The target is Coenzyme PQQ synthesis D from Micromonosporaceae.

Target sequence: MRVRLEQGIVARVTRNGQLELISERSGLRYRFGATAAAMWIALQQQGGSLEQAAGVLAWQWSADPVATRRDFDVWLEDMLRAGLVRVE

Starting minibinder sequence: MKTLEINLEDVTNPKEAYLKILRELSKFRDEHAGDEDGLFKVKVRLSGGGDEEAVFYFYMNKKDDFDKVYFRIQNKVSFFFKRRRRRLLLQ

The predicted pose of the binder on its target:
């Protein structure tokens, strides 16, 4: 399962290390915290692979893989509901 | 050559270290967004255990993908924390 930005959505890590997604169409800005920025970066570095990104983060953070995947899934669901990303 | 120094000597939690790297690197990128193209140096300082320190250097330029640079730094620091933990357990 691979995750991509929706058409017209751009992602940026802000100067304070947070994730900001911006709809170019509406101008609306969606801000997420630094953990979301790290999850987004891991996702990008793993070619959009949800499974690989969650595994890498759990390894990097020395965290429980099950809990890390759950946090990732919750965040991803929010992004999907807001129309910010799509699944391929 | 402009240099960003990230001090992680008093940070023991890997997640905290990675979020600090993210904040420092993103701030540095924005502070120098208007600068001429050129090589930038990122110096990461860590505790090696006891009185020892470890220092890692990374080089980047403005055309480098921010996410790739962050991920490279993060992976190196992750390997260091795991190696340090293993060494301490063997003592």
């Amino acid at each position: 399962m691979r995750v991509r930005l929706e058409q017209g959505i751009v992602a940026r890590v802000t100067r304070n290390g947070q994730l900001e997604l911006i709809s170019e169409r509406s101008g609306l800005r969606y801000r997420f915290g630094a953990t979301a920025a790290a999850m987004w970066i891991a996702l990008q570095q793993q070619g959009g692979s949800l499974e690989q990104a969650a595994g890498v983060l759990a390894w990097q953070w020395s965290a429980d893989p099950v809990a890390t995947r759950r946090d990732f899934d919750v965040w991803l669901e929010d992004m999907l509901r807001a129309g910010l990303v799509r699944v391929e | 050559m402009k240099t960003l120094e990230i001090n992680l000597e008093d940070v023991t939690n890997p997640k905290e270290a990675y979020l600090k790297i993210l904040r420092e690197l993103s701030k540095f990128r924005d502070e120098h967004a208007g600068d001429e193209d050129g090589l930038f140096k990122v110096k990461v300082r860590l505790s090696g255990g006891g009185d020892e320190e470890a220092v890692f250097y990374f080089y980047m330029n403005k055309k480098d993908d921010f996410d790739k640079v962050y991920f490279r730094i993060q992976n190196k620091v992750s390997f260091f924390f795991k190696r340090r933990r293993r060494r301490l357990l063997l003592q």

All structures and effects here were computed rather than measured, with each outcome resting on a structure prediction model's score for the interface.

The first mutant changed the binder's Phe66 to Leu and was predicted to destabilize the complex severely. From helix 2, Phe66 had rested against the target's Val13. With Leu, the model could not place the binder reliably, suggesting that the smaller side chain was a poor substitute for the aromatic ring.

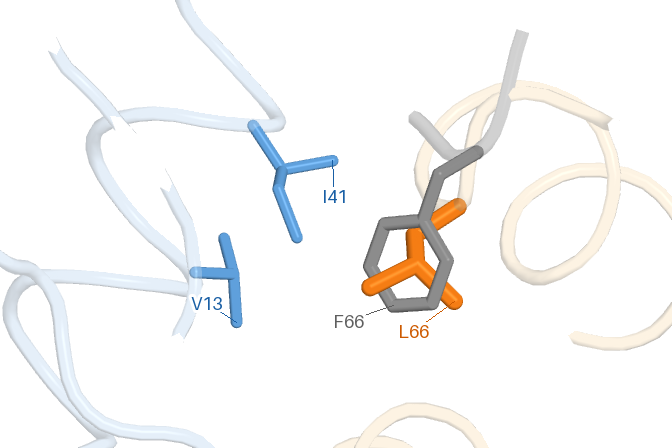
Phe66 to Leu near target Val13 and Ile41, with the old side chain in gray, the new one in orange and target residues in blue. These views use one predicted model apiece and draw its polar contacts as dashes; the text goes by what most predictions agree on, which may be fewer bonds.

In helix 1, Lys15 to Asp was predicted to diminish binding sharply. Lys15 had lain against the target's Trp61, and the mutant had no convincing bound arrangement. Lysine's long carbon chain can cover an indole ring in a way that short, negative Asp probably could not.

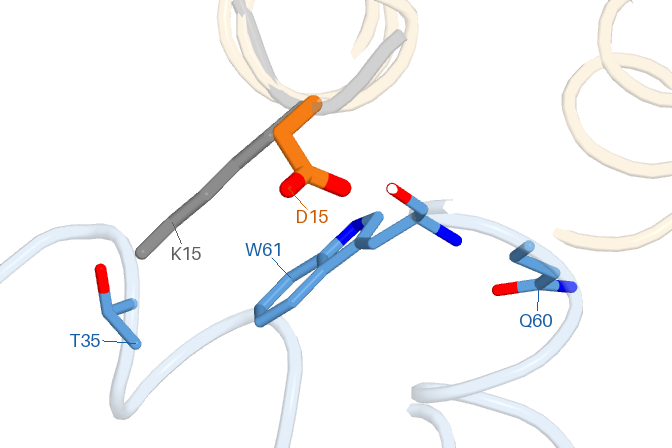
Lys15 to Asp, overlaid on the parent's pose, with target Thr35, Gln60 and Trp61.

Asp67 to Gln, in helix 2, left the score essentially unchanged. Gln kept the contact with target Ile41 and reached Gln44 as well. Meanwhile, binder Leu22 lost touch with target Ala37, and binder Ser26 lost its hydrogen bonds to the target backbone at Arg15 and Gly17. The starting design remained the parent sequence.

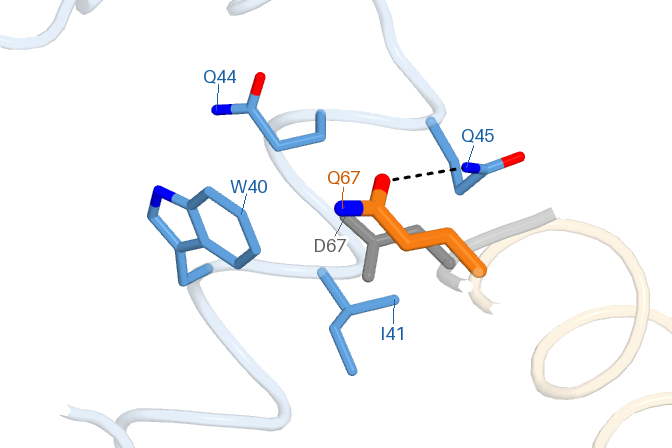
Asp67 to Gln beside target Trp40, Ile41, Gln44 and Gln45.

Arg29 to Tyr, in helix 1, was inferior by the score. Despite sitting near the target's similarly charged Arg12, Arg29 had hydrogen bonded to the backbone of target Val13, whereas Tyr made no lasting contact. Binder Ser26 also lost its hydrogen bonds to the target, while binder Asp30 gained a salt bridge to target Arg15. Arginine's reach to the backbone seemed worth the repulsion.

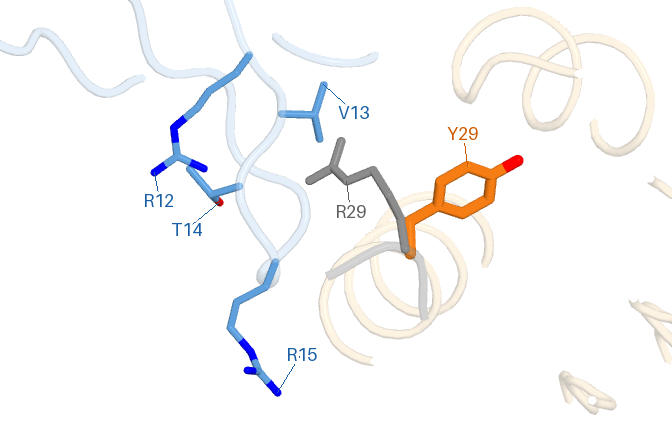
Arg29 to Tyr with target Arg12, Val13, Thr14 and Arg15.

Asp67 to Tyr was predicted to boost binding greatly. Where Asp had touched only Ile41 on the target, Tyr spanned Val13, Ile41 and Gln44. Gln had also removed the charge and reached Gln44, without benefit, so the gain probably came from the ring covering the hydrophobic Val13 and Ile41 together. Binder Ser26 again lost its hydrogen bonds, which suggested they were dispensable. This mutant became the parent sequence.

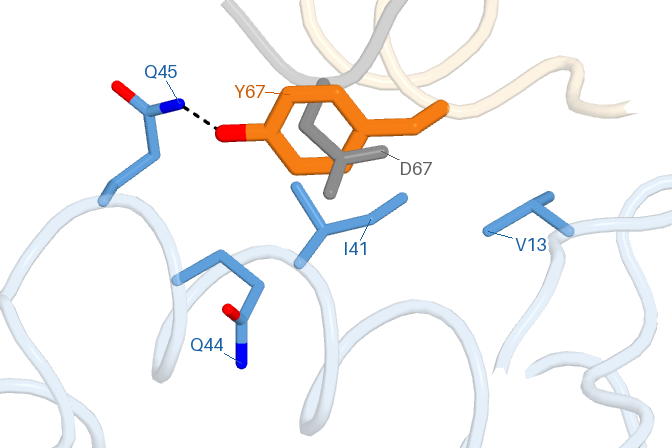
Asp67 to Tyr with target Val13, Ile41, Gln44 and Gln45.

Phe40 to Leu together with Ser78 to Gly was predicted to destabilize the complex. Binder Phe40, in strand 2, had no consistent target contact, and neither did Leu. In helix 2, Ser78 had leaned on target Gln60, while Gly only grazed Trp59 and Gln60. Either the reduced contact or a change within the binder's fold could have been responsible, and both mutations were dropped.

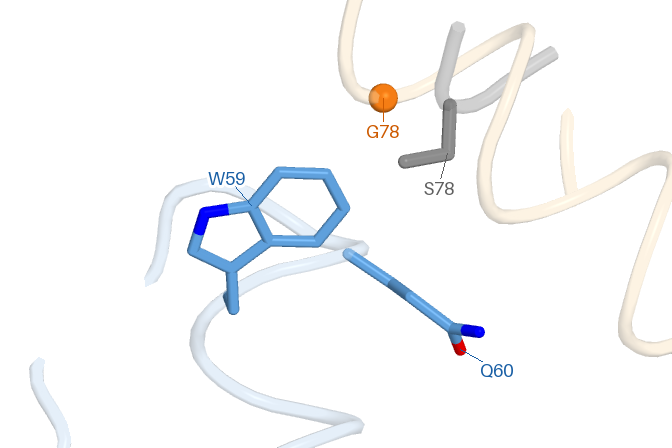
Ser78 to Gly beside target Trp59 and Gln60.

Tyr18 to Ser combined with Glu53 to Lys was far superior by the score. In helix 1, Tyr18 had pressed against the target's Trp61. Ser kept that contact and added a hydrogen bond to it, while binder Leu22 gained a contact with target Ile41. Binder position 53, in strand 3, had no regular partner on the target before or after. The smaller residue at 18 may have let the helix settle more snugly, but neither mutation was tested alone. Both were carried into the new parent sequence.

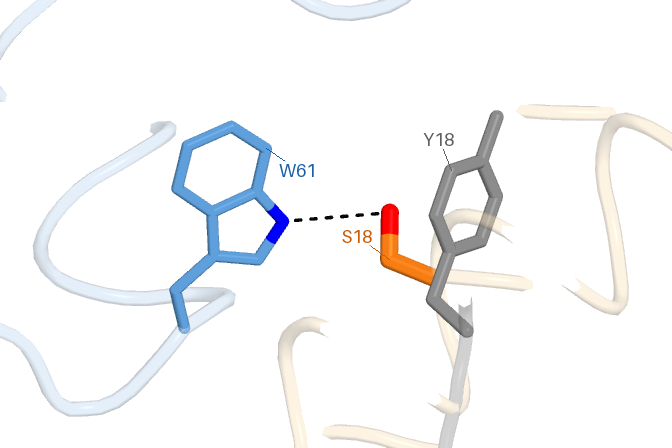
Tyr18 to Ser next to target Trp61.

Pairing Arg23 to Glu with Arg45 to Lys made no appreciable difference to predicted binding. Position 23, in helix 1, lay against target Asn16 with either charge, and position 45, in strand 2, did not engage the target in either form. The parent sequence was retained.

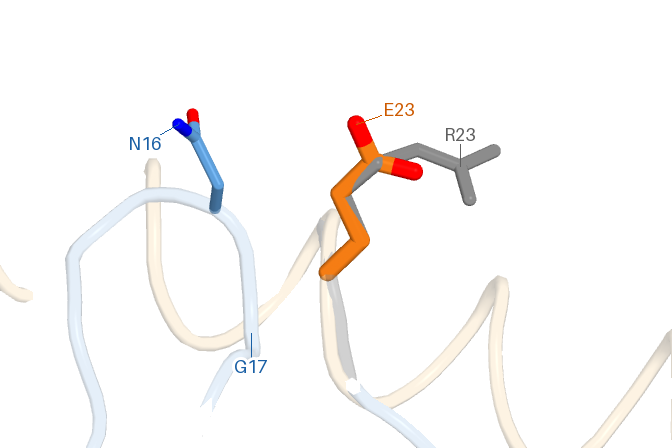
Arg23 to Glu with target Asn16 and Gly17.

Asp30 to Glu scored about level with the parent sequence. Both acids rested on the target's Arg15 from helix 1, so the extra methylene group appeared to offer nothing new.

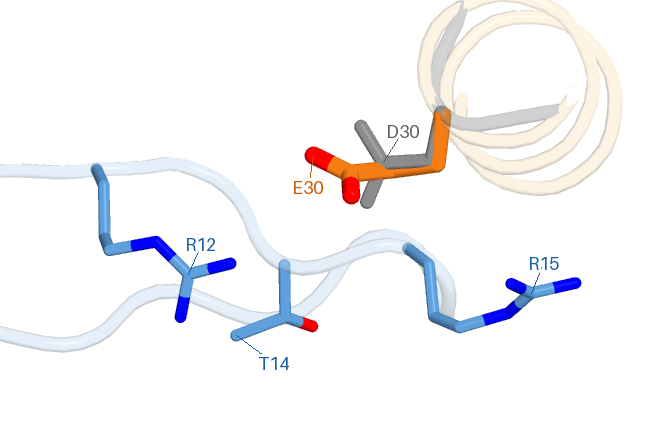
Asp30 to Glu near target Arg12, Thr14 and Arg15.

A mutant carrying Asn61 to Lys and Arg85 to Lys was predicted to leave the complex about as stable as before. These binder positions, in a loop and in helix 2 respectively, made no persistent contact with the target in either design.

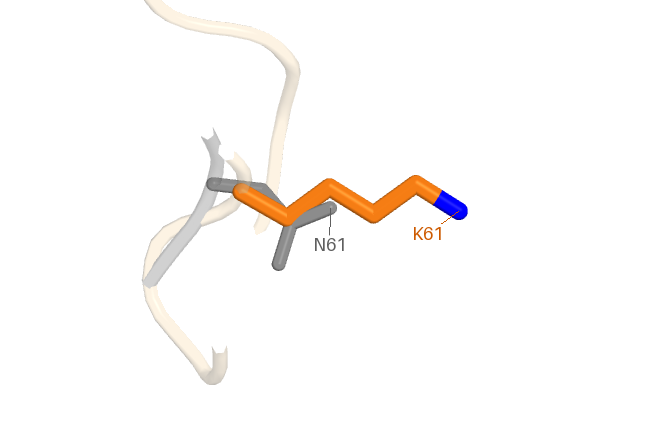
Asn61 to Lys, with no target residue close enough to show.

Gly34 to Lys, in a binder loop, was predicted to diminish binding. Neither residue engaged the target, so direct contacts did not explain the result. Elsewhere, binder Leu22 parted from target Ile41 and binder Phe71 from target Gln60, although binder Asp30 gained a salt bridge to target Arg15. Glycine allows backbone angles that other residues resist, and replacing it may have shifted the helices. Gly34 stayed.

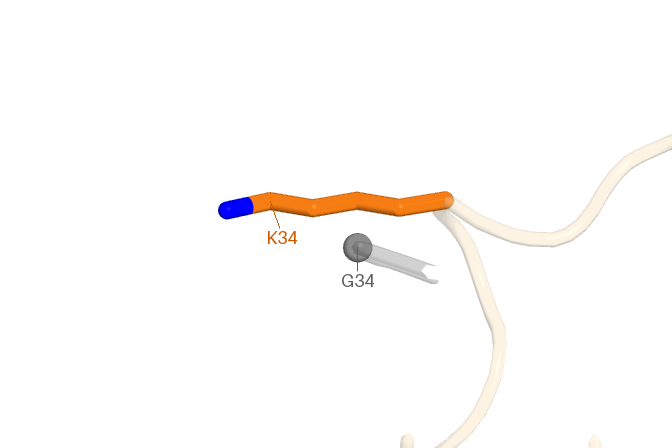
Gly34 to Lys, with no target residue within drawing range.

Leu19 to Met plus Phe79 to Val was neutral by the score. In helix 1, Met extended Leu's contact with target Ala34 to include Thr35, and binder Leu22 picked up target Val13. In helix 2, Val met target Trp59 as Phe had. The added contacts brought no net advantage, and the pair was not kept.

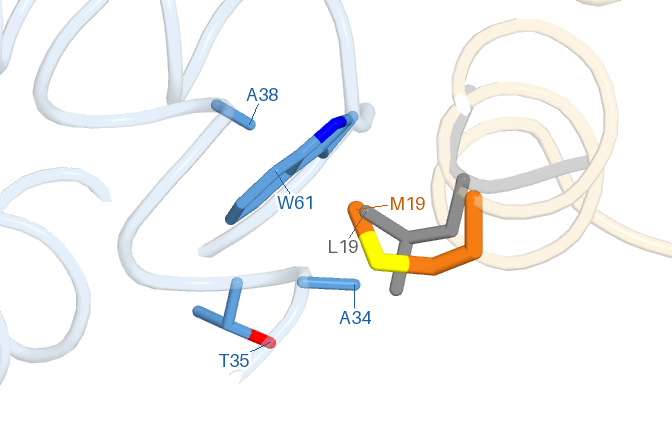
Leu19 to Met with target Ala34, Thr35, Ala38 and Trp61.

Reversing a charge in helix 2, Lys68 to Asp, had little effect on predicted binding. Both side chains merely brushed the target's Gln45, consistent with a peripheral position where charge mattered little.

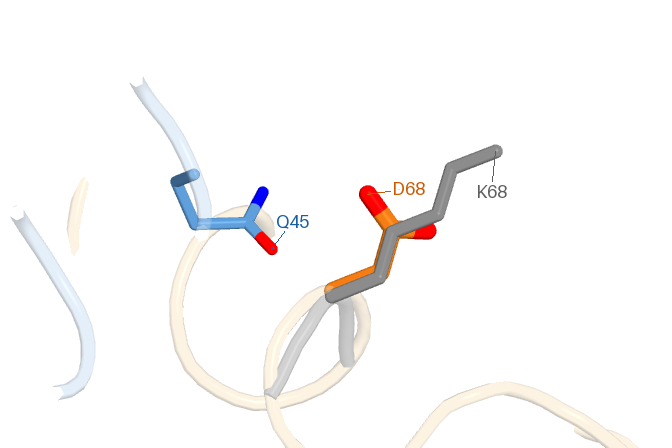
Lys68 to Asp beside target Gln45.

Gln74 to Leu, also in helix 2, was neither superior nor inferior by the score. Leu took over the contact with target Gln60, suggesting that a polar group was not required there. Binder Ser18 lost its packing against target Trp61 without an evident net cost.

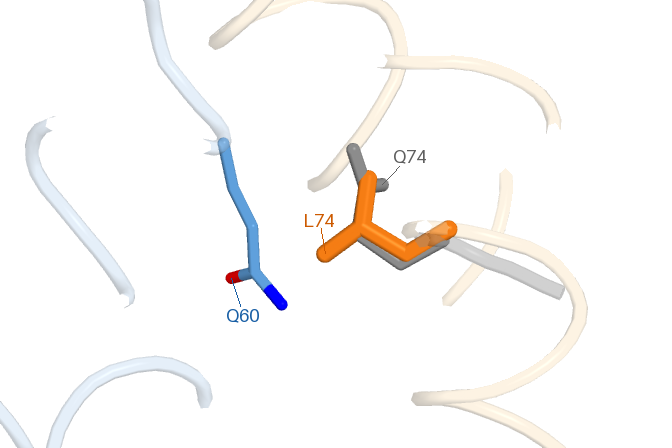
Gln74 to Leu next to target Gln60.

Ser78 to Gly, this time alone, left predicted stability about the same. In this parent, Ser had touched target Trp59 and Gln60 and hydrogen bonded to the latter's backbone, while Gly scarcely reached Gln60. That tolerance pointed to Phe40 to Leu as the likelier cause of the earlier pair's decline, although the parent sequence had changed in between.

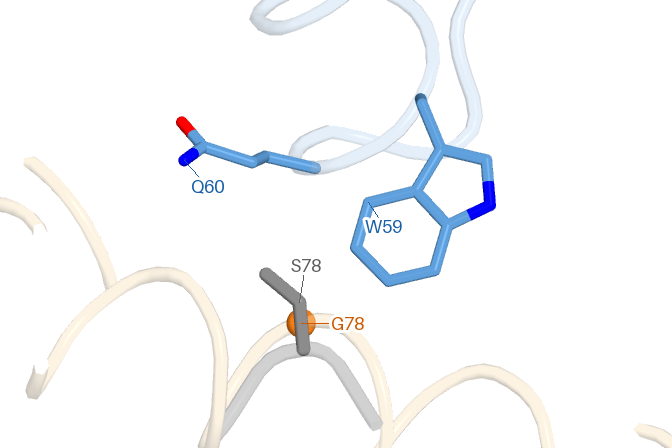
Ser78 to Gly with target Trp59 and Gln60.

Arg23 to Glu on its own roughly matched the parent sequence in score. Glu remained against target Asn16, and binder Arg29 gained a hydrogen bond to the backbone of target Thr14, to no apparent benefit.

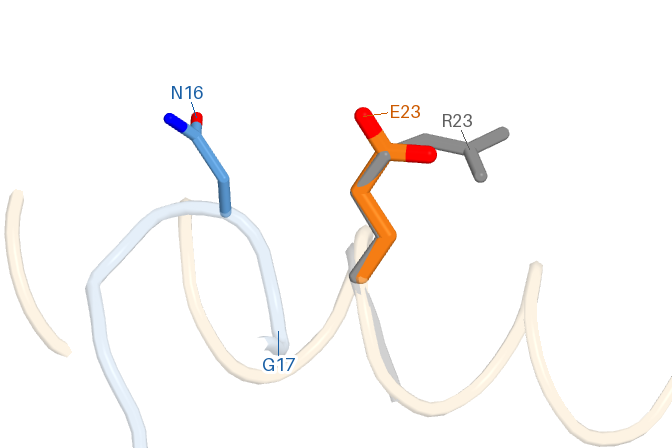
Arg23 to Glu near target Asn16 and Gly17.

Combining Arg23 to Glu with Phe79 to Glu also left predicted binding much as it was. The contacts with target Asn16 and Trp59, respectively, both survived. Since Phe, Val and Glu could all sit against Trp59, binder position 79 did not appear to need a ring.

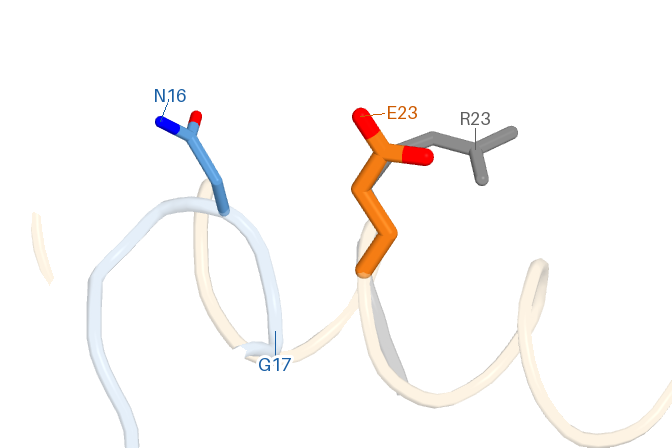
Arg23 to Glu in the double mutant, with target Asn16 and Gly17.

Leu19 to Ile with Arg23 to Ala produced no real change in score. Ile preserved the contact with target Ala34, while Ala gave up firm contact with target Asn16 and only skimmed Arg15, Asn16 and Gly17. A long side chain at binder position 23 therefore seemed unnecessary, and the parent sequence stood.

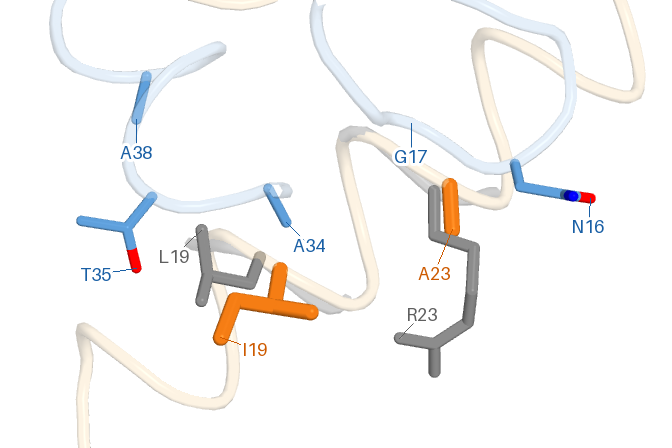
Leu19 to Ile and Arg23 to Ala with target Asn16, Gly17, Ala34, Thr35 and Ala38.

The best design overall carried Asp67 to Tyr, Tyr18 to Ser and Glu53 to Lys. It was far superior to the starting design by the score, and its interface was predicted with confidence.

Final sequence: MKTLEINLEDVTNPKEASLKILRELSKFRDEHAGDEDGLFKVKVRLSGGGDEKAVFYFYMNKKDDFYKVYFRIQNKVSFFFKRRRRRLLLQ

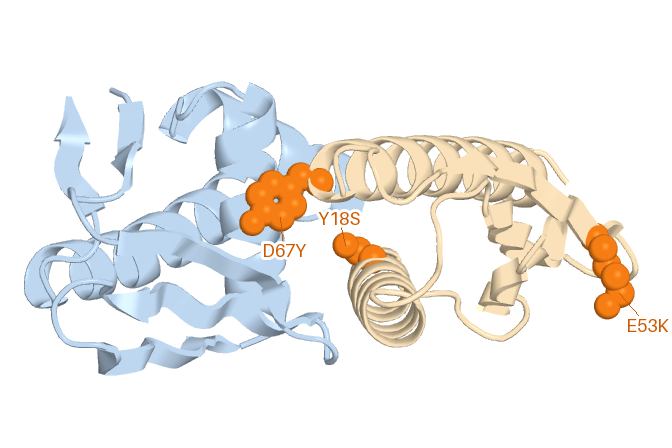
The final complex, with the target in pale blue, the binder in pale orange and the side chains that differ from the start as orange spheres.

For this target, the predictions favored a binder that brought aromatic side chains to the hydrophobic surface around target Val13 and Ile41. The clearest case was binder Tyr67, which in the final model covered both residues, touched target Trp40 and Gln44, and hydrogen bonded to Trp40. Next to it, Phe was strongly preferred over Leu at position 66. Binder Tyr70 and Phe71 also lay against target Ile41, and further along helix 2, Asn75 hydrogen bonded to target Gln60 and Lys82 to target Trp59 and Ser62, though these four binder positions were never varied.

On helix 1, the predictions favored a long Lys15 against target Trp61 and a small, hydrogen-bonding Ser18 beside it, with the caveat that Ser18 was only seen together with Lys53. They also favored Arg29 for reaching the backbone of target Val13. Binder Leu22 supplied hydrophobic contact with target Ala37 and Ile41, and binder Glu31 formed a salt bridge with target Arg15.

Binder positions 19, 23, 30, 68, 74, 78 and 79 tolerated the substitutions tried but offered no predicted gain. The changes to avoid were Leu at 66, Asp at 15, Tyr at 29, Lys in place of the loop's Gly34 and, less certainly, Leu at 40. The last two suggested that even residues with no steady target contact can shape the predicted interface.